Nanobody designs against an HPt domain-containing protein

Target, an HPt domain-containing protein: MIYNLDKINEMAEGDMDFINSVISVFLDEVPQDLEGLEAALGQQNYEQVYQLAHKIKPNVDLLGMEQTRAVALQIETLGKNEANMNEIQAVFPVLKKDIHQVVSELKKDFNL

Starting nanobody, numbered sequentially along the chain like the target: EVQLVESGGGLVQAGGSLRLSCVASGITISDDFMAWYRQPPGNERDWVATIYYEIKFYADSVKGRFTVSRDNAKNTLYLQMNSLEPEDTATYYCWDRDNRIWGQGTLVTVSS

Here is the predicted structure of the unmutated complex.
């Protein structure tokens, strides 16, 4: 399991409505943001790379995905600096793999 | 001194609108995990909405009617409440998780 709920359980104080909202927002938005980020890489659009990595980062953070958060931060920083599209493209597959894995796990674990 | 001060509560008719404000002093709330909670009379405190970075989460009971937002320049968190119902009657509290501080609350009463 690539994710854990420890952080959002602490935040929720046992409120499942909040936890379910976090899962729902992730599944509704992050796959689309990932596809947009991939398209921005193909277009060498640094601004969109920055904006989409910035948006993805807090979502994976809430699910306790610390290494995935670090990769998102790296992509965000490189996009903001408008440098080294090749370096972004080299690390992007790690982000894509982790997000695809967590989407699969969340759907399984929450019967979606 | 670090504090959160809610305002904007009051008596409103069903179907009406209110905007709550939560002004922070002694801290900067940009990017903080912040939330609105409410405590109906004689009941437990319920989660209402959360903002983290630009990501927003809502309880099912308020989704589509309430909007959380943050104005970094004014160091203020807002809750726009539309289409109010008598069940929305509660004391509303602002919470900043990063600084572990609660506001004192503002009372909202929705009459039929």
């Amino acid at each position: 399991m690539i994710y854990n709920l420890d952080k959002i359980n602490e935040m929720a104080e046992g409120d499942m409505d909040f936890i379910n909202s976090v899962i729902s927002v992730f599944l509704d938005e992050v796959p689309q943001d990932l596809e947009g980020l991939e398209a921005a890489l193909g277009q060498q659009n640094y601004e969109q790379v920055y904006q989409l990595a910035h948006k993805i980062k807090p979502n994976v953070d809430l699910l306790g995905m610390e290494q995935t958060r670090a990769v998102a931060l790296q992509i965000e920083t490189l996009g903001k600096n408008e440098a080294n599209m090749n370096e972004i493209q080299a690390v992007f597959p790690v982000l894509k793999k982790d997000i695809h894995q967590v989407v699969s796990e969340l759907k399984k674990d929450f019967n979606l | 001194e670090v504090q959160l001060v809610e305002s904007g509560g009051g008596l409103v008719q069903a179907g009406g609108s209110l905007r709550l404000s939560c002004v922070a002093s002694g801290i900067t709330i940009s990017d903080d995990f912040m939330a609105w909670y409410r405590q109906p009379p004689g009941n437990e405190r319920d989660w209402v909405a959360t903002i983290y970075y630009e990501i927003k989460f809502y309880a099912d009971s308020v989704k589509g009617r309430f909007t959380v937002s943050r104005d970094n320049a004014k160091n203020t968190l807002y809750l726009q409440m539309n289409s109010l119902e008598p069940e929305d009657t509660a004391t509303y509290y602002c919470w900043d998780r990063d600084n572990r501080i609660w506001g004192q609350g503002t009372l909202v009463t929705v009459s039929s």

All structures and effects on binding are computed predictions, and none has been tested by experiment.

1. The first design applies Y52W+E54Q+R97Y to the starting nanobody, our initial baseline. In CDR2, Y52 rests on target P58 and L62 and hydrogen-bonds to D61, while E54 grazes target H54. In CDR3, R97 touches target M11 and forms a salt bridge with E10. The design ranks lower. W52 keeps the packing without the hydrogen bond, Q54 has no steady contact, and Y97 hydrogen-bonds to E10 as binder R100 picks up the salt bridge. Losing the bond to D61 may matter, but the replacements cannot be separated.

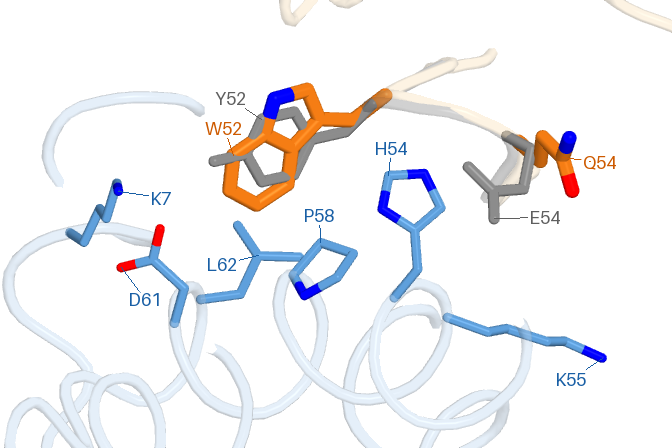
Y52W and E54Q near target H54, P58, D61 and L62, with old side chains in gray, new ones in orange and target residues in blue. Dashes in these pictures mark polar contacts in a single prediction; the discussion ignores those that don't recur across predictions.

2. F33W enlarges a CDR1 side chain that sits against the hydrophobic target residues M11, F18 and L62. The predicted effect is strongly negative. No reliable pose emerges, so there are no new contacts to inspect, but the indole is probably too bulky for this spot.

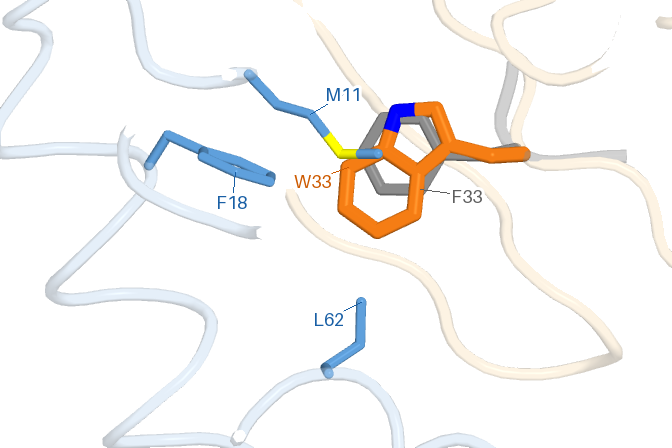
F33W beside target M11, F18 and L62.

3. F33V+Y52N+W95D replaces three aromatics: F33 on the target's hydrophobic patch, Y52 on target P58, D61 and L62, and CDR3 residue W95, which only brushes target M11. This design ranks far worse, and the model cannot place it with confidence. Removing so much nonpolar surface at once may be the cause, though no single replacement can be blamed.

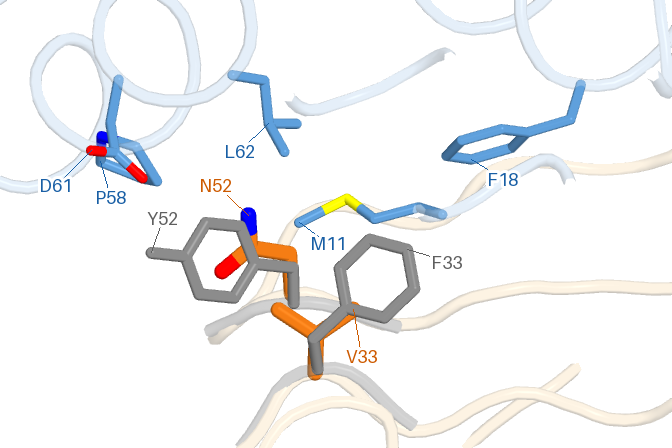
Y52N and F33V laid onto the baseline pose, with target M11, F18, P58, D61 and L62.

4. Y53F removes the hydroxyl from a CDR2 ring lying against target H54 and P58. The replacement is predicted to be tolerated, with no gain to displace the baseline. F53 touches the same residues, suggesting that the hydroxyl contributes little.

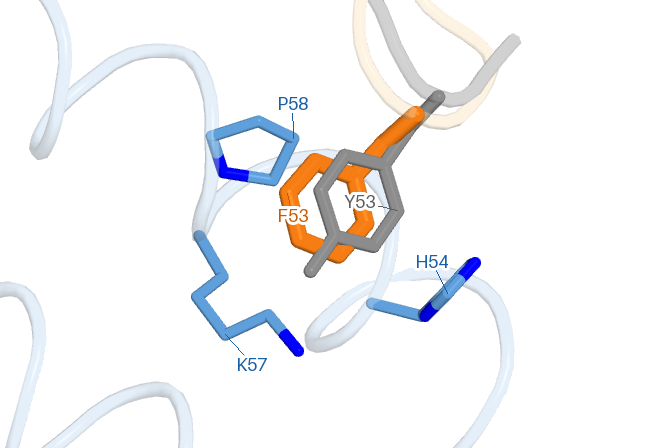
Y53F with target H54, K57 and P58.

5. T50D puts a charge on a small CDR2 residue that touches target F18. The ranking is about level, so the baseline stays. D50 still meets F18. Binder Y37 gains a hydrogen bond to target loop residue D15, and R97 reaches target F18 and the M11 backbone, while binder F57 leaves F18 and L62. These gains and losses may cancel.

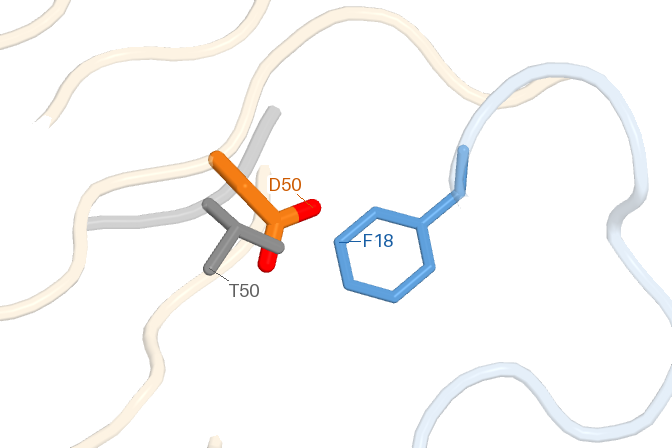
T50D next to target F18.

6. E54D shortens the binder acid that only grazes target H54. The predicted effect is neutral, and E54 is retained. D54 makes no lasting contact, which fits a position with little to lose in this baseline.

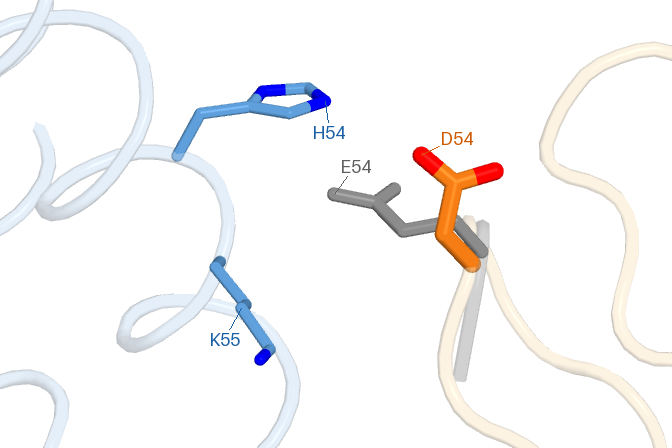
E54D near target H54 and K55.

7. K56F exchanges a CDR2 lysine, in marginal contact with target V25, for an aromatic ring. The design ranks alongside the baseline and is not adopted. F56 is just as marginal, so the added hydrophobic surface apparently finds nothing to cover.

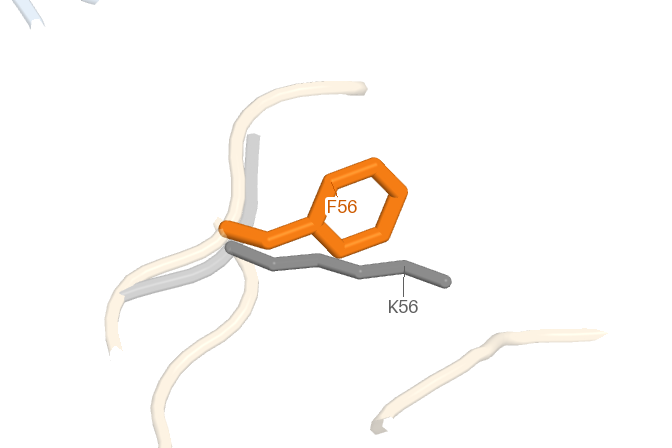
K56F, with no target residue close enough to be drawn.

8. R97D reverses the charge of the binder residue that pairs with target E10 and lies against M11. The model tolerates it, leaving the baseline unchanged. D97 loses the salt bridge and only skims M11. That ion pair therefore seems to be worth little, as is common where water competes for the charges.

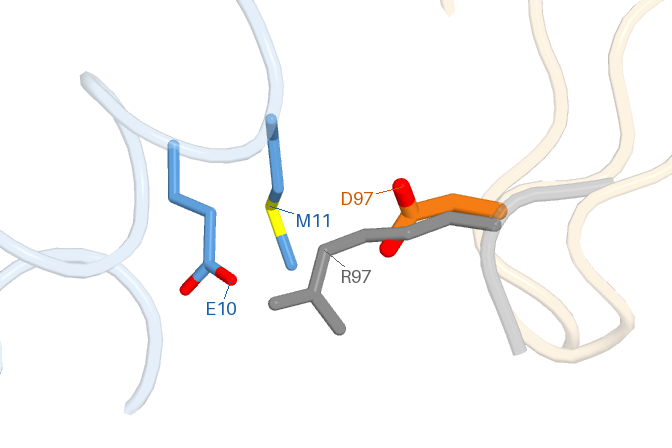
R97D with target E10 and M11.

9. K56Y+F57L alters the peripheral K56 and its CDR2 neighbor F57, which spreads across target F18, S21, V22, V25 and L62. The modelled interface deteriorates. Y56 remains at the fringe of V25, and L57 no longer reaches L62, although binder Y58 gains a backbone hydrogen bond to target S21. Since a ring at binder position 56 was tolerated in design 7, the smaller side chain at 57 is the likelier cause.

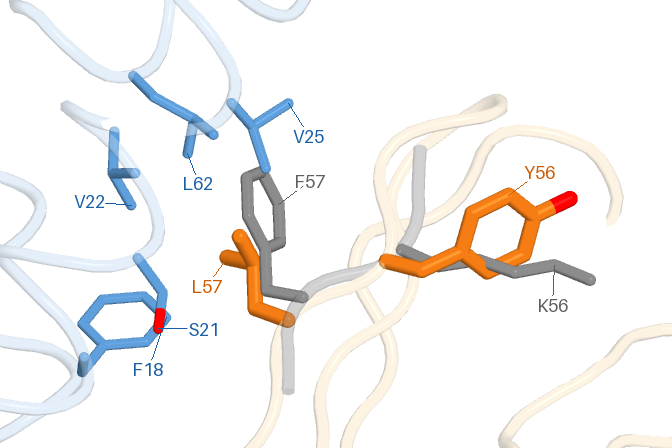
F57L and K56Y with target F18, S21, V22, V25 and L62.

10. I55L+R97F changes CDR2 residue I55, which rests on target P58 and N59, along with R97 at target E10 and M11. The pair is predicted to be advantageous and becomes the baseline. L55 keeps the isoleucine's partners, F97 lies against E10 and M11, and binder R100 takes over the salt bridge to E10. A ring suits methionine, and leucine may fit its site more comfortably, but neither replacement is tested alone. The R100 bridge also appeared in design 1, so it does not ensure a gain.

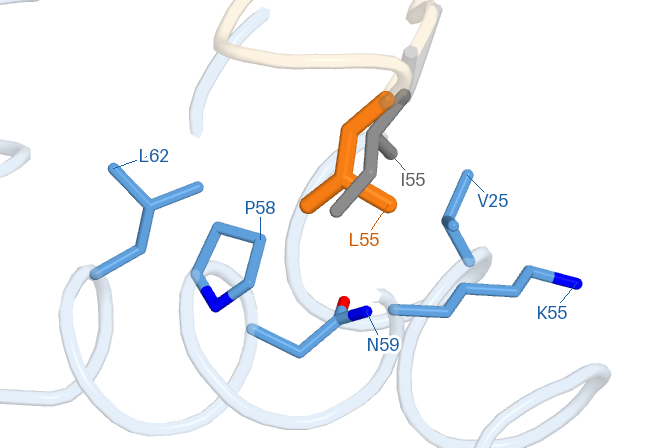
I55L among target V25, K55, P58, N59 and L62.

11. F33K+F97L replaces two binder rings that share target M11, with F33 also touching F18 and L62, and F97 touching E10. The design ranks worse. K33 keeps M11 and L62 but loses F18, and L97 keeps only M11. A charged amine beside a hydrophobic patch is plausibly costly, and the smaller L97 may add to the loss.

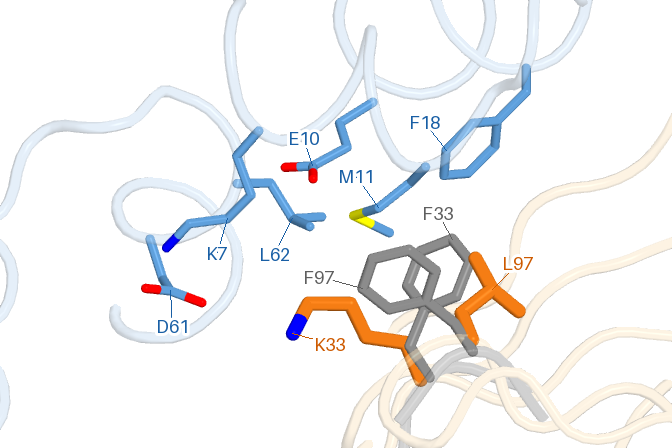
F33K and F97L with target K7, E10, M11, F18, D61 and L62.

12. T50F+L55T enlarges the binder residue against target F18 and shrinks the one against target P58 and N59. The combination is predicted to be severely damaging. F50 touches only F18, while T55 loses P58 and merely skims target V25, K55 and N59. Binder F57 also leaves F18, and F97 leaves E10. Threonine may be too short and polar for position 55, or F50 may crowd its neighbors in this background.

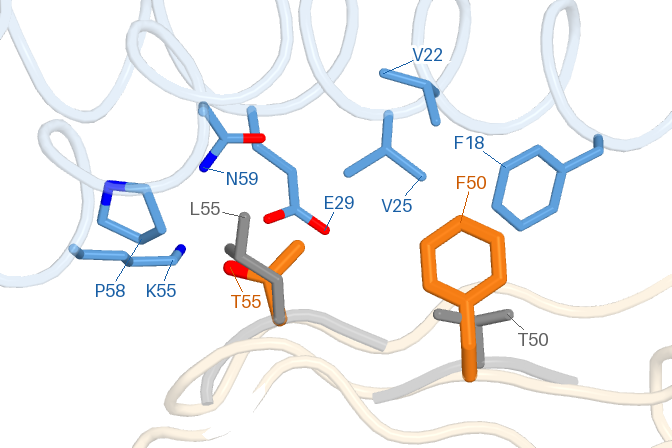
L55T and T50F with target F18, V22, V25, E29, K55, P58 and N59.

13. F33I substitutes a branched aliphatic side chain for the ring on target M11, F18 and L62. This design ranks higher and is the new baseline. I33 touches only M11, while binder F97 extends to target K7 and framework residue R45 forms a salt bridge with target E13. The gain comes despite less direct contact at position 33, so a compact, uncharged side chain may let the surrounding residues settle better.

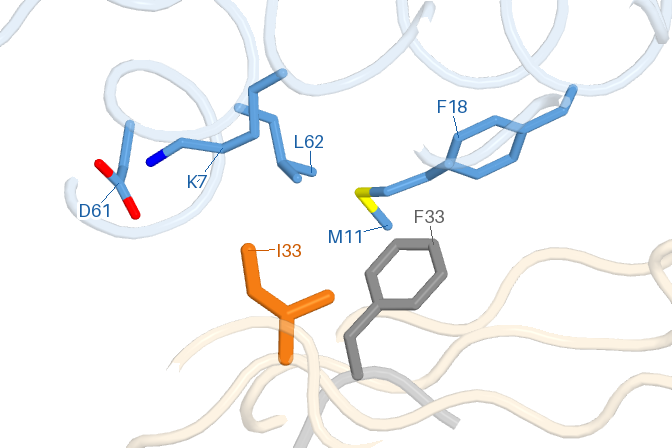
F33I with target K7, M11, F18, D61 and L62.

14. F97R+R100K changes CDR3, where F97 lies on target K7, E10 and M11, and R100 pairs with E10. The predicted effect is negative. R97 and K100 both form salt bridges with E10, but R97 also brings its positive charge close to target K7. That repulsion could offset the added ion pair, although the switch to lysine at 100 may contribute too.

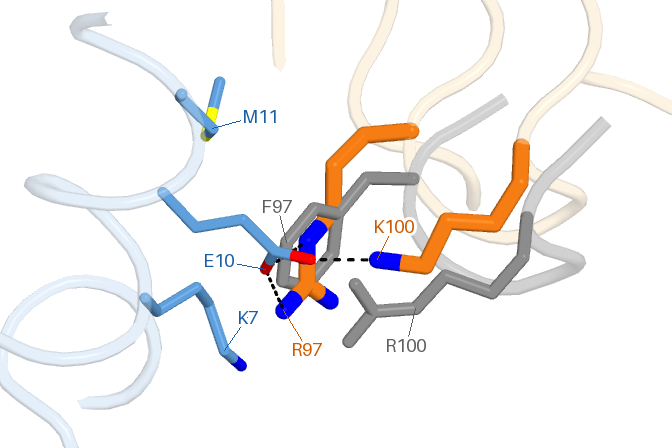
F97R and R100K with target K7, E10 and M11.

15. T50F is now made alone, in a baseline carrying I33 and L55, where T50 touches target M11 and F18. The ranking holds steady, and T50 stays. F50 meets the same residues. The ring evidently can fit, so the loss in design 12 probably involves L55T or the larger F33 present there.

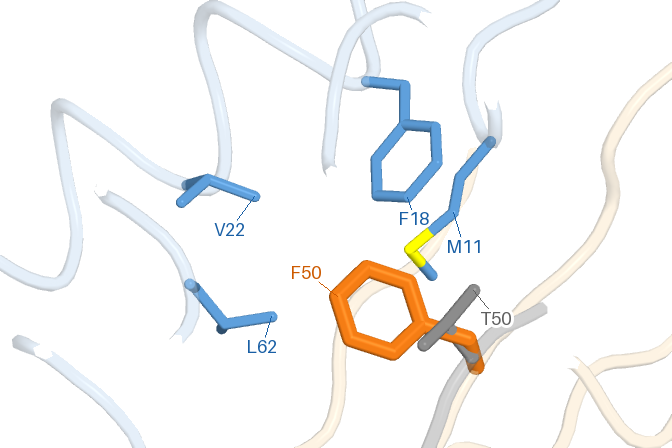
T50F with target M11, F18, V22 and L62.

16. T50F+E54D combines that replacement at target M11 and F18 with a shortening of binder E54, which in this baseline hydrogen-bonds to target H54. The pair is predicted to be tolerated without improving on the baseline, and is set aside. F50 now also reaches target V22 and L62, but binder F57 leaves F18 and D54 only grazes H54. Broader packing may be balanced by these losses.

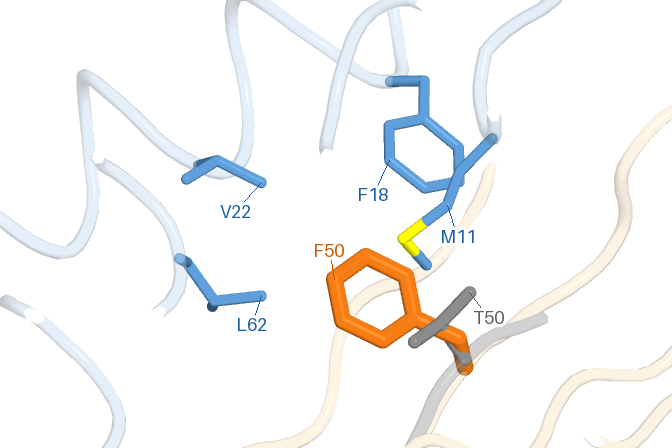
T50F from the T50F+E54D design, with target M11, F18, V22 and L62.

17. Y52L removes the binder's phenol ring from target P58, D61 and L62, where it hydrogen-bonds to D61. The modelled interface deteriorates sharply. L52 keeps P58 and L62 but loses D61, and binder Y53 and E54 both let go of target H54. A new contact between binder I33 and target L62 does not compensate. This single replacement suggests that the tyrosine both anchors to D61 and positions the neighboring stretch of CDR2.

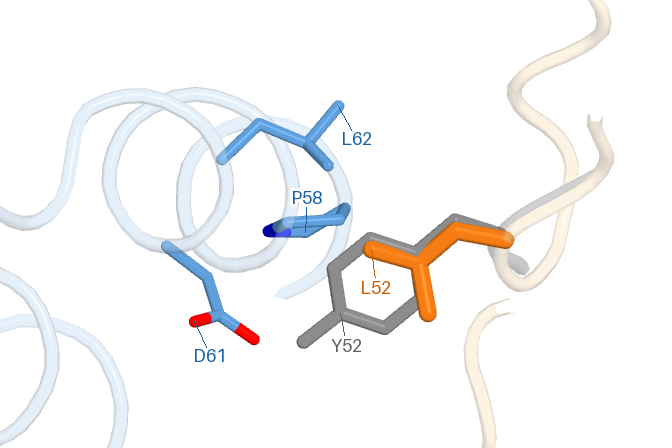
Y52L with target P58, D61 and L62.

18. T50F+Y53D+K56T changes three CDR2 residues: T50 on target M11 and F18, Y53 on target H54, K57 and P58, and K56, which has no steady partner. The design ranks better and takes over as the baseline. F50 spans target M11, F18, V22 and L62, while D53 and T56 barely reach the target. Binder L55 gains target K55 and F97 gains F18, although the contacts of binder R45 with E13, F57 with F18 and F97 with K7 disappear. T50F alone was neutral, so the benefit seems to need at least one of the other replacements. Trimming the edge of CDR2 may help the hydrophobic center seat, and D53 may suit the nearby target lysines, though no salt bridge appears.

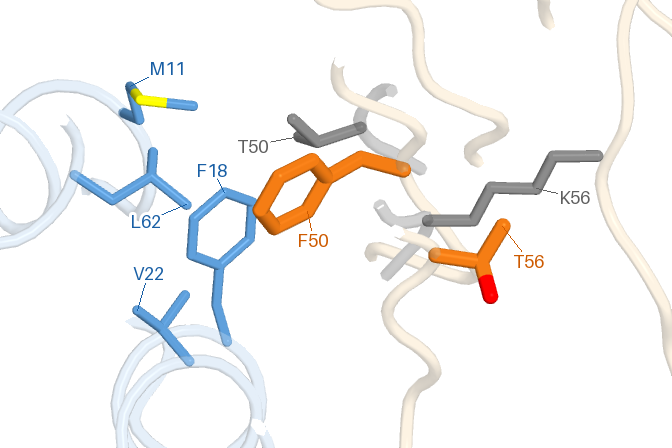
T50F and K56T with target M11, F18, V22 and L62.

19. Y52F+D53K+E54L alters consecutive binder residues. Y52 hydrogen-bonds to target D61, D53 skims target H54 and P58, and E54 hydrogen-bonds to H54. The design ranks much lower. F52 keeps its packing, K53 touches P58, and L54 lies against target H54 and K55, but both hydrogen bonds are gone. Binder L55 also loses target K55, and F97 trades F18 for E10. The missing hydrogen bonds and a more positive loop near target lysines are both plausible causes, which this design cannot distinguish.

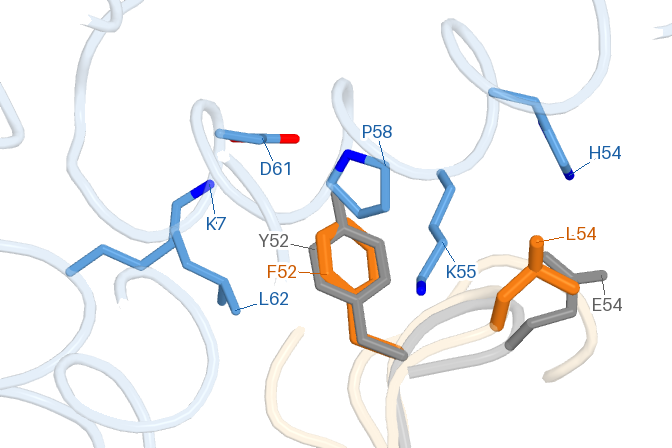
Y52F and E54L with target K7, H54, K55, P58, D61 and L62.

The best design overall is design 18, which carries F33I+T50F+Y53D+I55L+K56T+R97F. It ranks far higher than the starting nanobody, and its interface is predicted with confidence.

Final sequence: EVQLVESGGGLVQAGGSLRLSCVASGITISDDIMAWYRQPPGNERDWVAFIYDELTFYADSVKGRFTVSRDNAKNTLYLQMNSLEPEDTATYYCWDFDNRIWGQGTLVTVSS

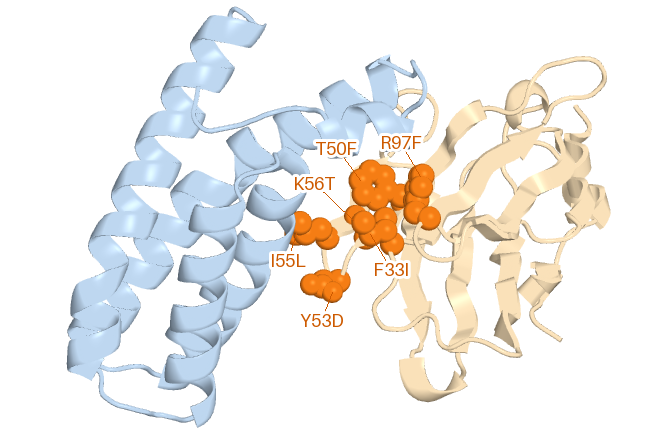
The whole final complex, with the target in pale blue, the binder in pale orange and side chains that differ from the start as orange spheres.

The predictions favor a binder that covers the target's helical hydrophobic surface, formed by M11, F18, V22, V25, P58 and L62, with well-fitted nonpolar side chains. Binder position 33 does best with a compact isoleucine against target M11. F50 spans the center, though it brings no gain alone, and F57 covers target S21, V22, V25 and L62. Leucine at 55 against target P58 and phenylalanine at 97 against target M11 and F18 are favored as a pair. Framework residue W47 adds packing on target D17, F18 and S21, but is never varied.

Among the polar contacts, the clearest predicted preference is for tyrosine at binder position 52, stacked on target P58 and hydrogen-bonded to D61: every design that replaces it ranks lower. Binder E54 bonds to target H54 but can be shortened with little apparent cost, and R100 supplies the salt bridge to target E10. Binder positions 53 and 56 are peripheral and accept small polar residues.

The predictions argue against tryptophan at binder position 33 and against leucine in place of Y52. With less certainty, because these replacements came with others, they also disfavor lysine at 33, smaller side chains at 55 or 57, and extra positive charge near target K7 or K55.